Interviewer: What surface does this binder cover?

Designer: A patch of strands, edged by helix and loop residues, on a DUF2004 domain-containing protein from Rhodovulum. The binder is a 115-residue nanobody.

Interviewer: The target sequence is: METTAFGTIRLEDGQAMLPVGPGLLRPAGLDLLATVGDRAAMTAAAAFLDALPRHLETVRGHLLDGLDTEPARYAGLFPELACKSAVSADALWNSLALQSVWTDDTGTVTLDFAVDGAEQGPTLSAAFALDGTLKGLAVRP

The starting nanobody is: QLQLVESGGGLVQAGGSMRLSCAASRNVSNFRLGWHRQAPGKQRELVAKIRYESEYYADSVKGRFTISRDNTKNTVYLQMNSLKVEDTAVYYCAANDLAKLKNYWGQGTQVTVSS

In silico complex, binder last:
């Protein structure tokens, strides 16, 4: 799969590690197994990855909005919210690292984030359409 | 380290049903879990996989097999219905840490479908 941001990505069983690159400060897992049989969907997935910084900014904007309006929704991800800490929303966003990007057979691309340095724990999942439209955020235990 | 232990295999007649279980030695809620199988003289093939609520099935088992998980028990299941002789294989549980592309495998359990 050819991308501008990450170069040629060689998939094995629909999977690869994304190297450090635009919008990605650490390697992350890529799983396109549900997509590899569809040439148009693979082209859309490559374009999605080339726009990763824009998608991350979309996630950030929705998260900051949600932290302001529905902070209880994110308390499982950020224990600081339960303690009424003075930690800024930007600091909470900056504590997240993208861990994986994966597709399913419904045309959804999901970005999974975890608090940086966490070995196990809750995940923020951002679901996108392949065209880059955000479908929503979910906190997963 | 992560250990996976399969159970539930055995002998079943064609058209019958069987449920496989795979218990993980620690929390795998963020892992992609799955089942693979290997028939005698054939390459190992993906049967089904699950991450969160997203399920994937090989075409040969769609509509007959169902993957599910219970995160409170760190267990993944494969419900196999309408079994065929060609489903005879050793079935392997797999767990994949997508963030690191690290795979863990169970020892396998034999499923034999008799006509």
């Amino acid at each position: 799969m050819e991308t501008t941001a990450f170069g040629t990505i060689r998939l094995e069983d629909g999977q690869a590690m994304l190297p450090v690159g635009p919008g990605l400060l650490r390697p992350a897992g890529l799983d396109l197994l549900a997509t590899v049989g569809d040439r148009a969907a693979m082209t859309a997935a490559a374009a999605f990855l080339d726009a990763l910084p824009r998608h991350l900014e979309t996630v950030r904007g929705h998260l900051l909005d949600g932290l302001d309006t529905e902070p209880a929704r994110y308390a499982g991800l950020f224990p600081e919210l339960a303690c009424k800490s003075a930690v800024s929303a930007d600091a909470l966003w900056n504590s997240l690292a993208l861990q994986s990007v994966w597709t399913d057979d419904t045309g959804t691309v999901t970005l999974d984030f975890a608090v940086d340095g966490a070995e196990q724990g809750p995940t923020l999942s951002a679901a996108f359409a392949l065209d880059g439209t955000l479908k929503g955020l979910a906190v997963r235990p | 380290q992560l250990q996976l232990v399969e159970s539930g295999g055995g002998l079943v007649q064609a058209g019958g049903s069987m449920r496989l279980s795979c218990a993980a030695s620690r929390n795998v809620s963020n892992f992609r879990l799955g089942w693979h199988r290997q028939a005698p003289g054939k390459q190992r093939e993906l049967v089904a996989k699950i991450r969160y609520e997203s399920e994937y099935y090989a075409d040969s088992v769609k509509g007959r097999f169902t993957i599910s998980r219970d995160n409170t028990k760190n267990t993944v299941y494969l419900q196999m219905n309408s079994l065929k002789v060609e489903d005879t294989a050793v079935y392997y549980c797999a767990a994949n840490d997508l963030a690191k592309l690290k795979n863990y495998w169970g020892q396998g359990t034999q499923v034999t479908v008799s006509s």

How should we read the results?

Designer: Every structure and outcome is computed; none of these binders has been made or measured. Each round compares one binder substitution with the baseline, the best design so far. Numbering runs sequentially along each chain, without an antibody scheme.

Interviewer: Take Tyr52 to Phe, in CDR2. The tyrosine rests against target Trp102 and Arg140. Is affinity likely to rise or fall?

Designer: Neither; it is predicted to hold, and Tyr52 stays. Phenylalanine touches target Thr123 and Arg140, suggesting that the ring can serve without its hydroxyl.

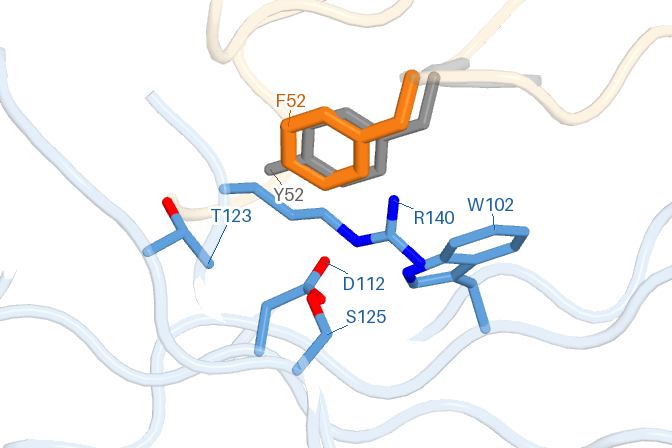
Tyr52 to Phe, with the old side chain gray, the new one orange and target residues, including Trp102, Thr123 and Arg140, blue. In every panel, a dashed line is a polar contact in that particular model; the discussion ignores those that don't recur across predictions.

Interviewer: Ala99 in CDR3 sits against target Gln99. Is Ala99 to Glu an upgrade or a downgrade?

Designer: A predicted downgrade, so alanine remains. The variant has no reliable modelled placement, but a long, charged side chain may fit poorly where a methyl group sits.

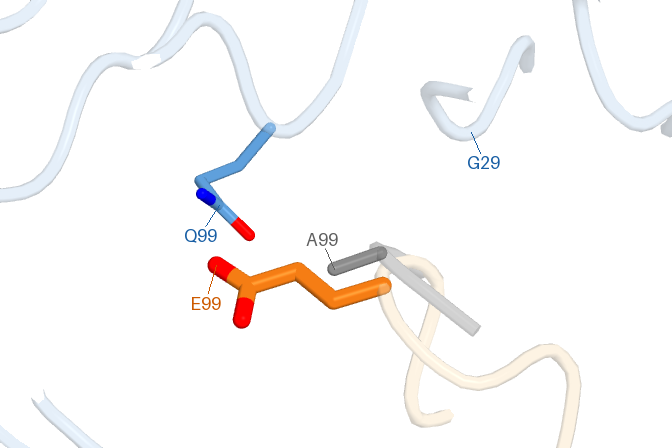
Ala99 to Glu, with target Gly29 and Gln99.

Interviewer: Leu101 in CDR3 lies along target Gln15, Ala16 and Met17. Does Leu101 to Met keep, gain or lose binding?

Designer: It is expected to keep it, leaving the baseline unchanged. Methionine retains Gln15 and Met17 and trades Ala16 for target Gly29, apparently an even exchange.

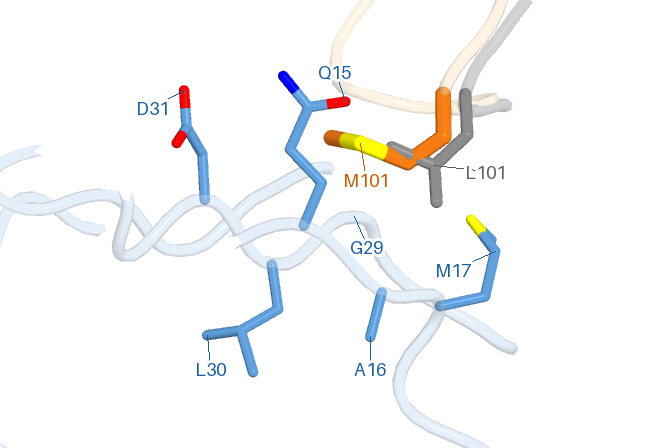
Leu101 to Met, with target Gln15, Ala16, Met17 and Gly29.

Interviewer: Assess Arg51 to Lys, in CDR2. The arginine leans on target Trp102 and forms a salt bridge with target Asp112.

Designer: A large predicted gain in affinity, making this the baseline. Lysine keeps both contacts, while binder Tyr52 now touches Asp112 and hydrogen-bonds to it. The slimmer cation may leave its neighbor room, though that may not explain the whole gain.

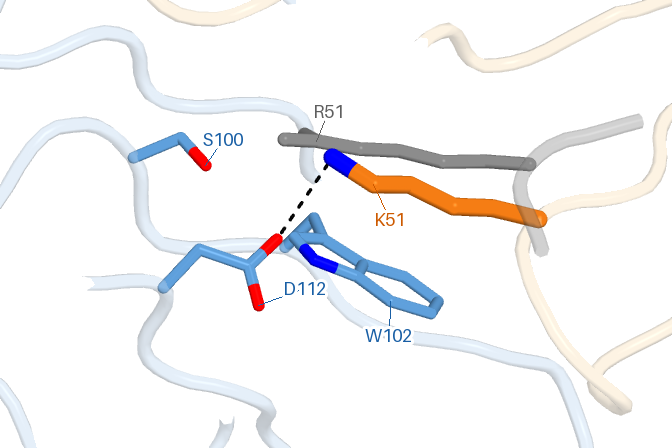
Arg51 to Lys, with target Ser100, Trp102 and Asp112.

Interviewer: Lys100 in CDR3 only grazes target Met17. Is Lys100 to Thr a step up or down?

Designer: A step up in predicted binding, and it carries forward. Threonine touches Met17 just as lightly, so the contacts don't explain the improvement.

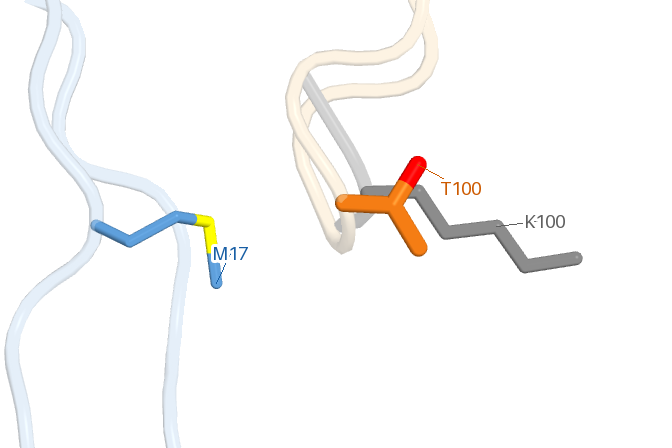
Lys100 to Thr, with target Met17.

Interviewer: Arg32 in CDR1 makes a salt bridge with target Asp31 and a hydrogen bond to the backbone of target Thr103. What is expected of Arg32 to Trp?

Designer: A predicted gain in binding, and Trp32 joins the baseline. It hydrogen-bonds to Asp31 and lies against both Asp31 and target Trp102. Binder Lys49 leaves target Leu33 to pair with Asp31, and binder Tyr56 meets target Leu33 and Ala34, although binder Tyr52 and Leu101 lose some packing. The ring plausibly covers more surface while lysine takes over the charge pairing.

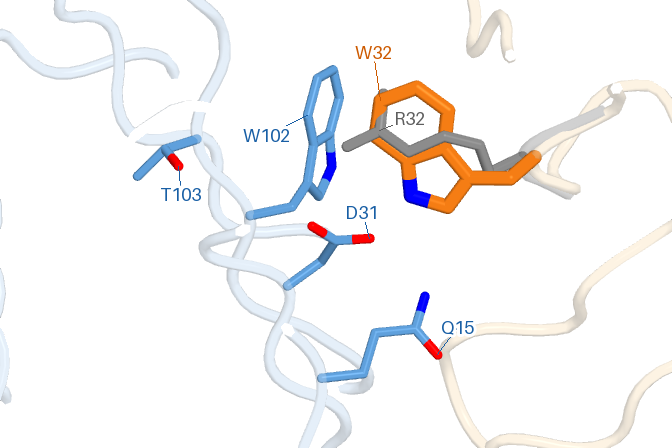
Arg32 to Trp, with target Asp31, Trp102 and Thr103.

Interviewer: How does Tyr56 to His affect affinity, given that CDR2 tyrosine's contacts with Leu33 and Ala34 on the target helix?

Designer: Predicted affinity holds, and tyrosine stays. Histidine keeps Leu33, loses Ala34 and hydrogen-bonds to target Asp105, so a polar contact may offset the lost packing.

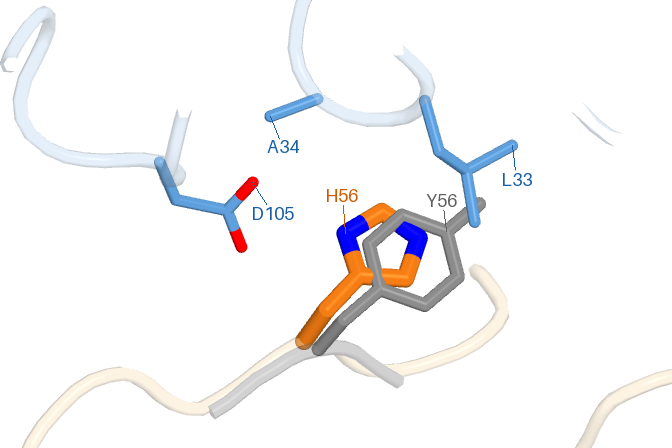
Tyr56 to His, with target Leu33, Ala34 and Asp105.

Interviewer: Back to the leucine against target Gln15, Ala16 and Met17. Is Leu101 to Ile an upgrade or a downgrade?

Designer: A sideways move in the predictions, so leucine remains. Isoleucine touches the same residues, while binder Ser29 loses a hydrogen bond to the backbone of target Pro141. Taken with methionine, this suggests the site accepts various hydrophobic shapes of similar size.

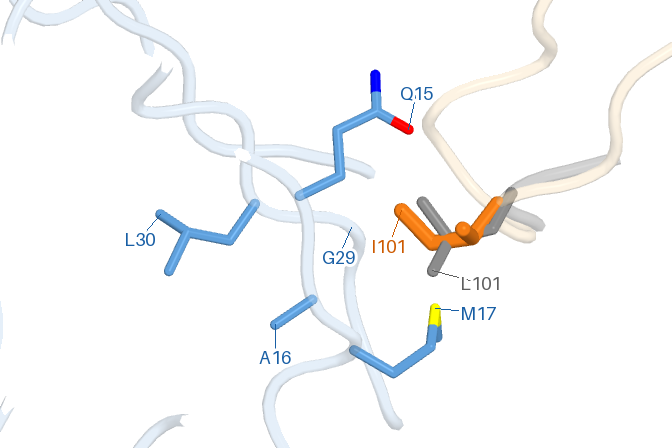
Leu101 to Ile, with target Gln15, Ala16 and Met17.

Interviewer: Asn96 in CDR3 hydrogen-bonds to target Gln15. Does Asn96 to Gln keep, gain or lose binding?

Designer: It is predicted to keep it, and the baseline stands. The longer amide still bonds to Gln15, which may be what matters, though binder Leu98 loses contact with target Leu30.

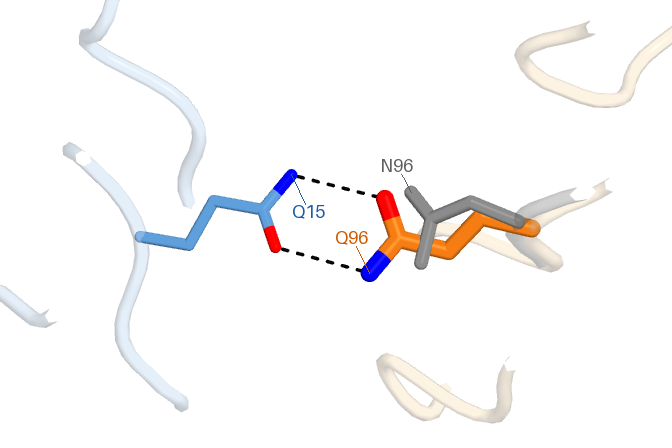
Asn96 to Gln, with target Gln15.

Interviewer: This round is Glu55 to Pro, in CDR2, where the glutamate just brushes target Asp105. Which way does affinity go?

Designer: It is predicted to rise, and Pro55 enters the baseline. Proline also hardly meets Asp105, but binder Tyr52 gains packing and a hydrogen bond with target Asp112, while binder Ser29 loses its bond to target Pro141. Proline may steady the loop, or removing a negative charge near an aspartate may help.

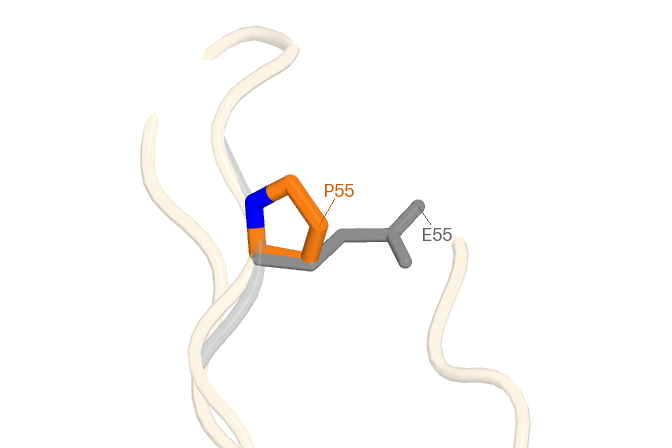
Glu55 to Pro, with no target residue close enough to be drawn.

Interviewer: Binder Trp32 lies against target Asp31 and Trp102, hydrogen-bonding to the former. Is Trp32 to Phe better or worse?

Designer: Neither, by prediction, so tryptophan stays. Phenylalanine touches both without the hydrogen bond, and binder Lys49 regains target Leu33. Aromatic packing seems to matter more than that bond.

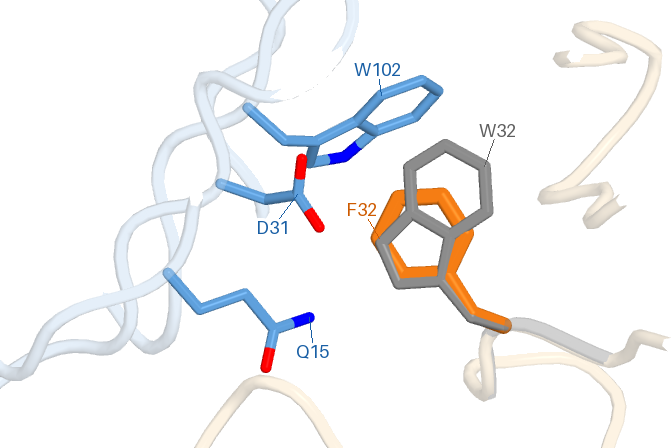
Trp32 to Phe, with target Gln15, Asp31 and Trp102.

Interviewer: Leu98 in CDR3 nestles among target Gln15, Gly29, Leu30, Asp31, Ser100 and Trp102. What happens to binding with Leu98 to Val?

Designer: It is expected to weaken, and leucine is retained. Valine no longer reaches Gln15 or Trp102, and binder Trp32 loses its packing against Asp31, although binder Ser29 recovers its bond to target Pro141. Valine is probably too short to span this patch.

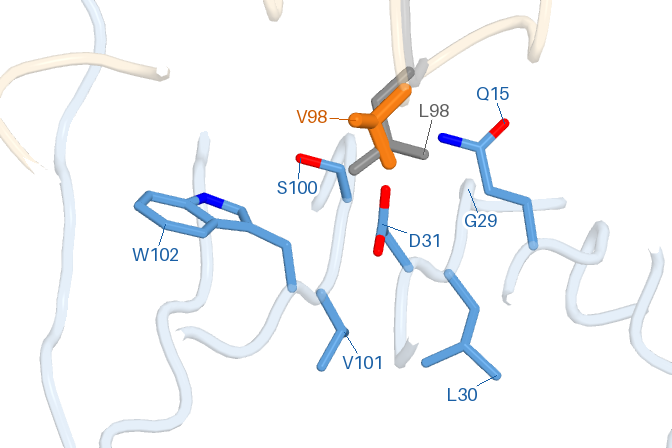
Leu98 to Val, with target Gln15, Gly29, Leu30, Asp31, Ser100 and Trp102.

Interviewer: Assess Asn96 to Ser, again replacing the asparagine that hydrogen-bonds to target Gln15.

Designer: A predicted loss of affinity, so Asn96 stays. Serine scarcely reaches Gln15, binder Leu98 loses that contact, and binder Ser54 loses a hydrogen bond to target Asp104. Since glutamine is tolerated, the position seems to need a polar group with enough reach.

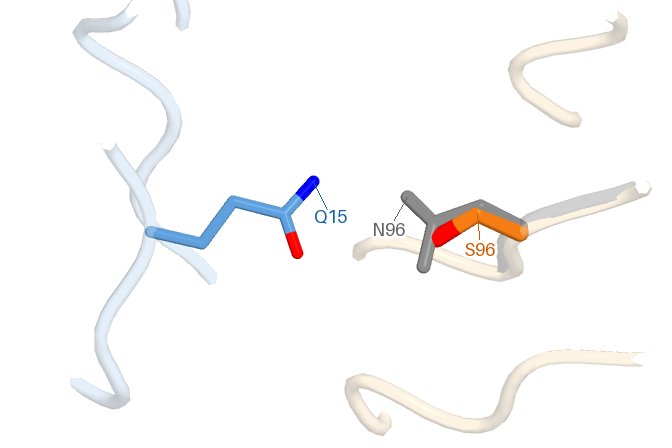
Asn96 to Ser, with target Gln15.

Interviewer: Binder Tyr52 now touches target Trp102, Asp112 and Arg140, with a hydrogen bond to Asp112. Is Tyr52 to Asp an upgrade or a downgrade?

Designer: A large predicted downgrade, and it is not kept. Its placement is too uncertain to read contacts from. A small carboxylate would presumably give up the ring's packing and be repelled by Asp112.

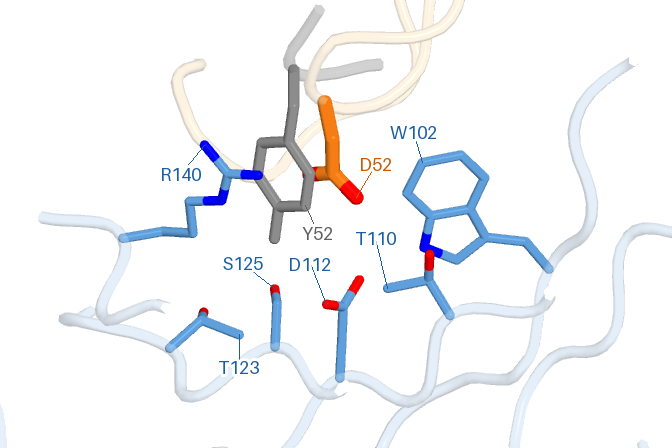
Tyr52 to Asp, laid onto the earlier design's pose, with target Trp102, Asp112 and Arg140.

Interviewer: Starting from those same tyrosine contacts, does Tyr52 to Val keep, gain or lose binding?

Designer: It is expected to keep it, and the baseline retains tyrosine. Valine touches target Trp102 and Arg140 but not Asp112, and binder Glu53 loses its salt bridge with Arg140. Alongside phenylalanine and aspartate, this suggests that uncharged, hydrophobic surface counts for more here than the hydrogen bond.

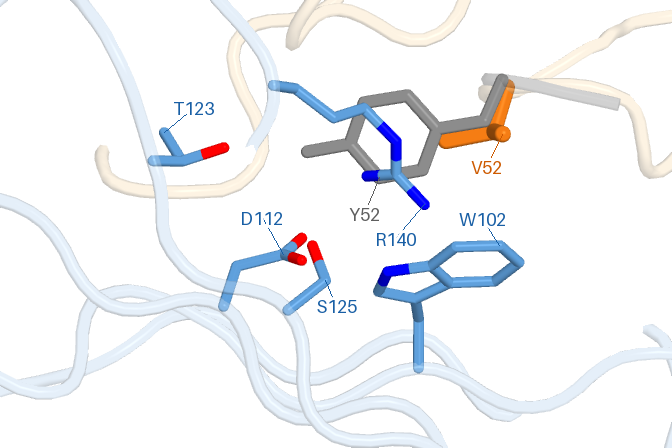
Tyr52 to Val, with target Trp102, Asp112 and Arg140.

Interviewer: Which design comes out best overall?

Designer: The one carrying Arg51 to Lys, Lys100 to Thr, Arg32 to Trp and Glu55 to Pro. It is predicted to bind far better than the start, with a confidently modelled interface. Its sequence is: QLQLVESGGGLVQAGGSMRLSCAASRNVSNFWLGWHRQAPGKQRELVAKIKYESPYYADSVKGRFTISRDNTKNTVYLQMNSLKVEDTAVYYCAANDLATLKNYWGQGTQVTVSS

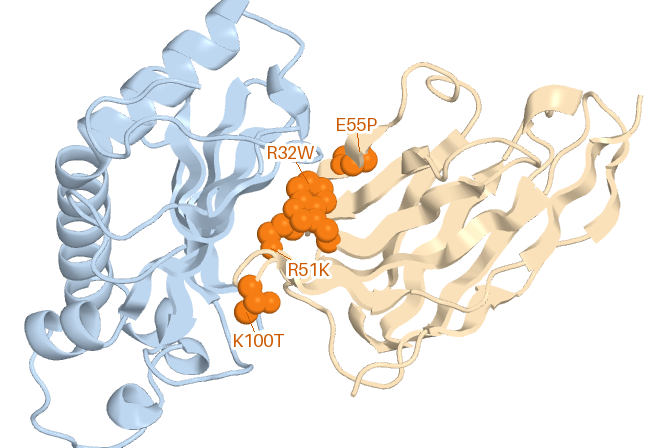
The whole final complex, with the target pale blue, the binder pale orange and the side chains that differ from the start as orange spheres.

Interviewer: What does this target want from a binder?

Designer: The predictions favor surrounding target Trp102 with an aromatic ring at binder position 32, leucine at 98, lysine at 51 and an uncharged packing residue at 52. Nearby target charges find partners: Asp112 with binder Lys51, Asp31 with binder Lys49, and Arg140 with binder Glu53, though that last pair appears dispensable.

Around target Gln15, they favor an amide at binder position 96 and a medium-sized hydrophobic side chain at 101. At the margins, they prefer proline at 55 and threonine at 100, and accept tyrosine or histidine at 56. They argue against acidic side chains at 52 and 99, arginine at 32 and 51, and shortening 96 or 98.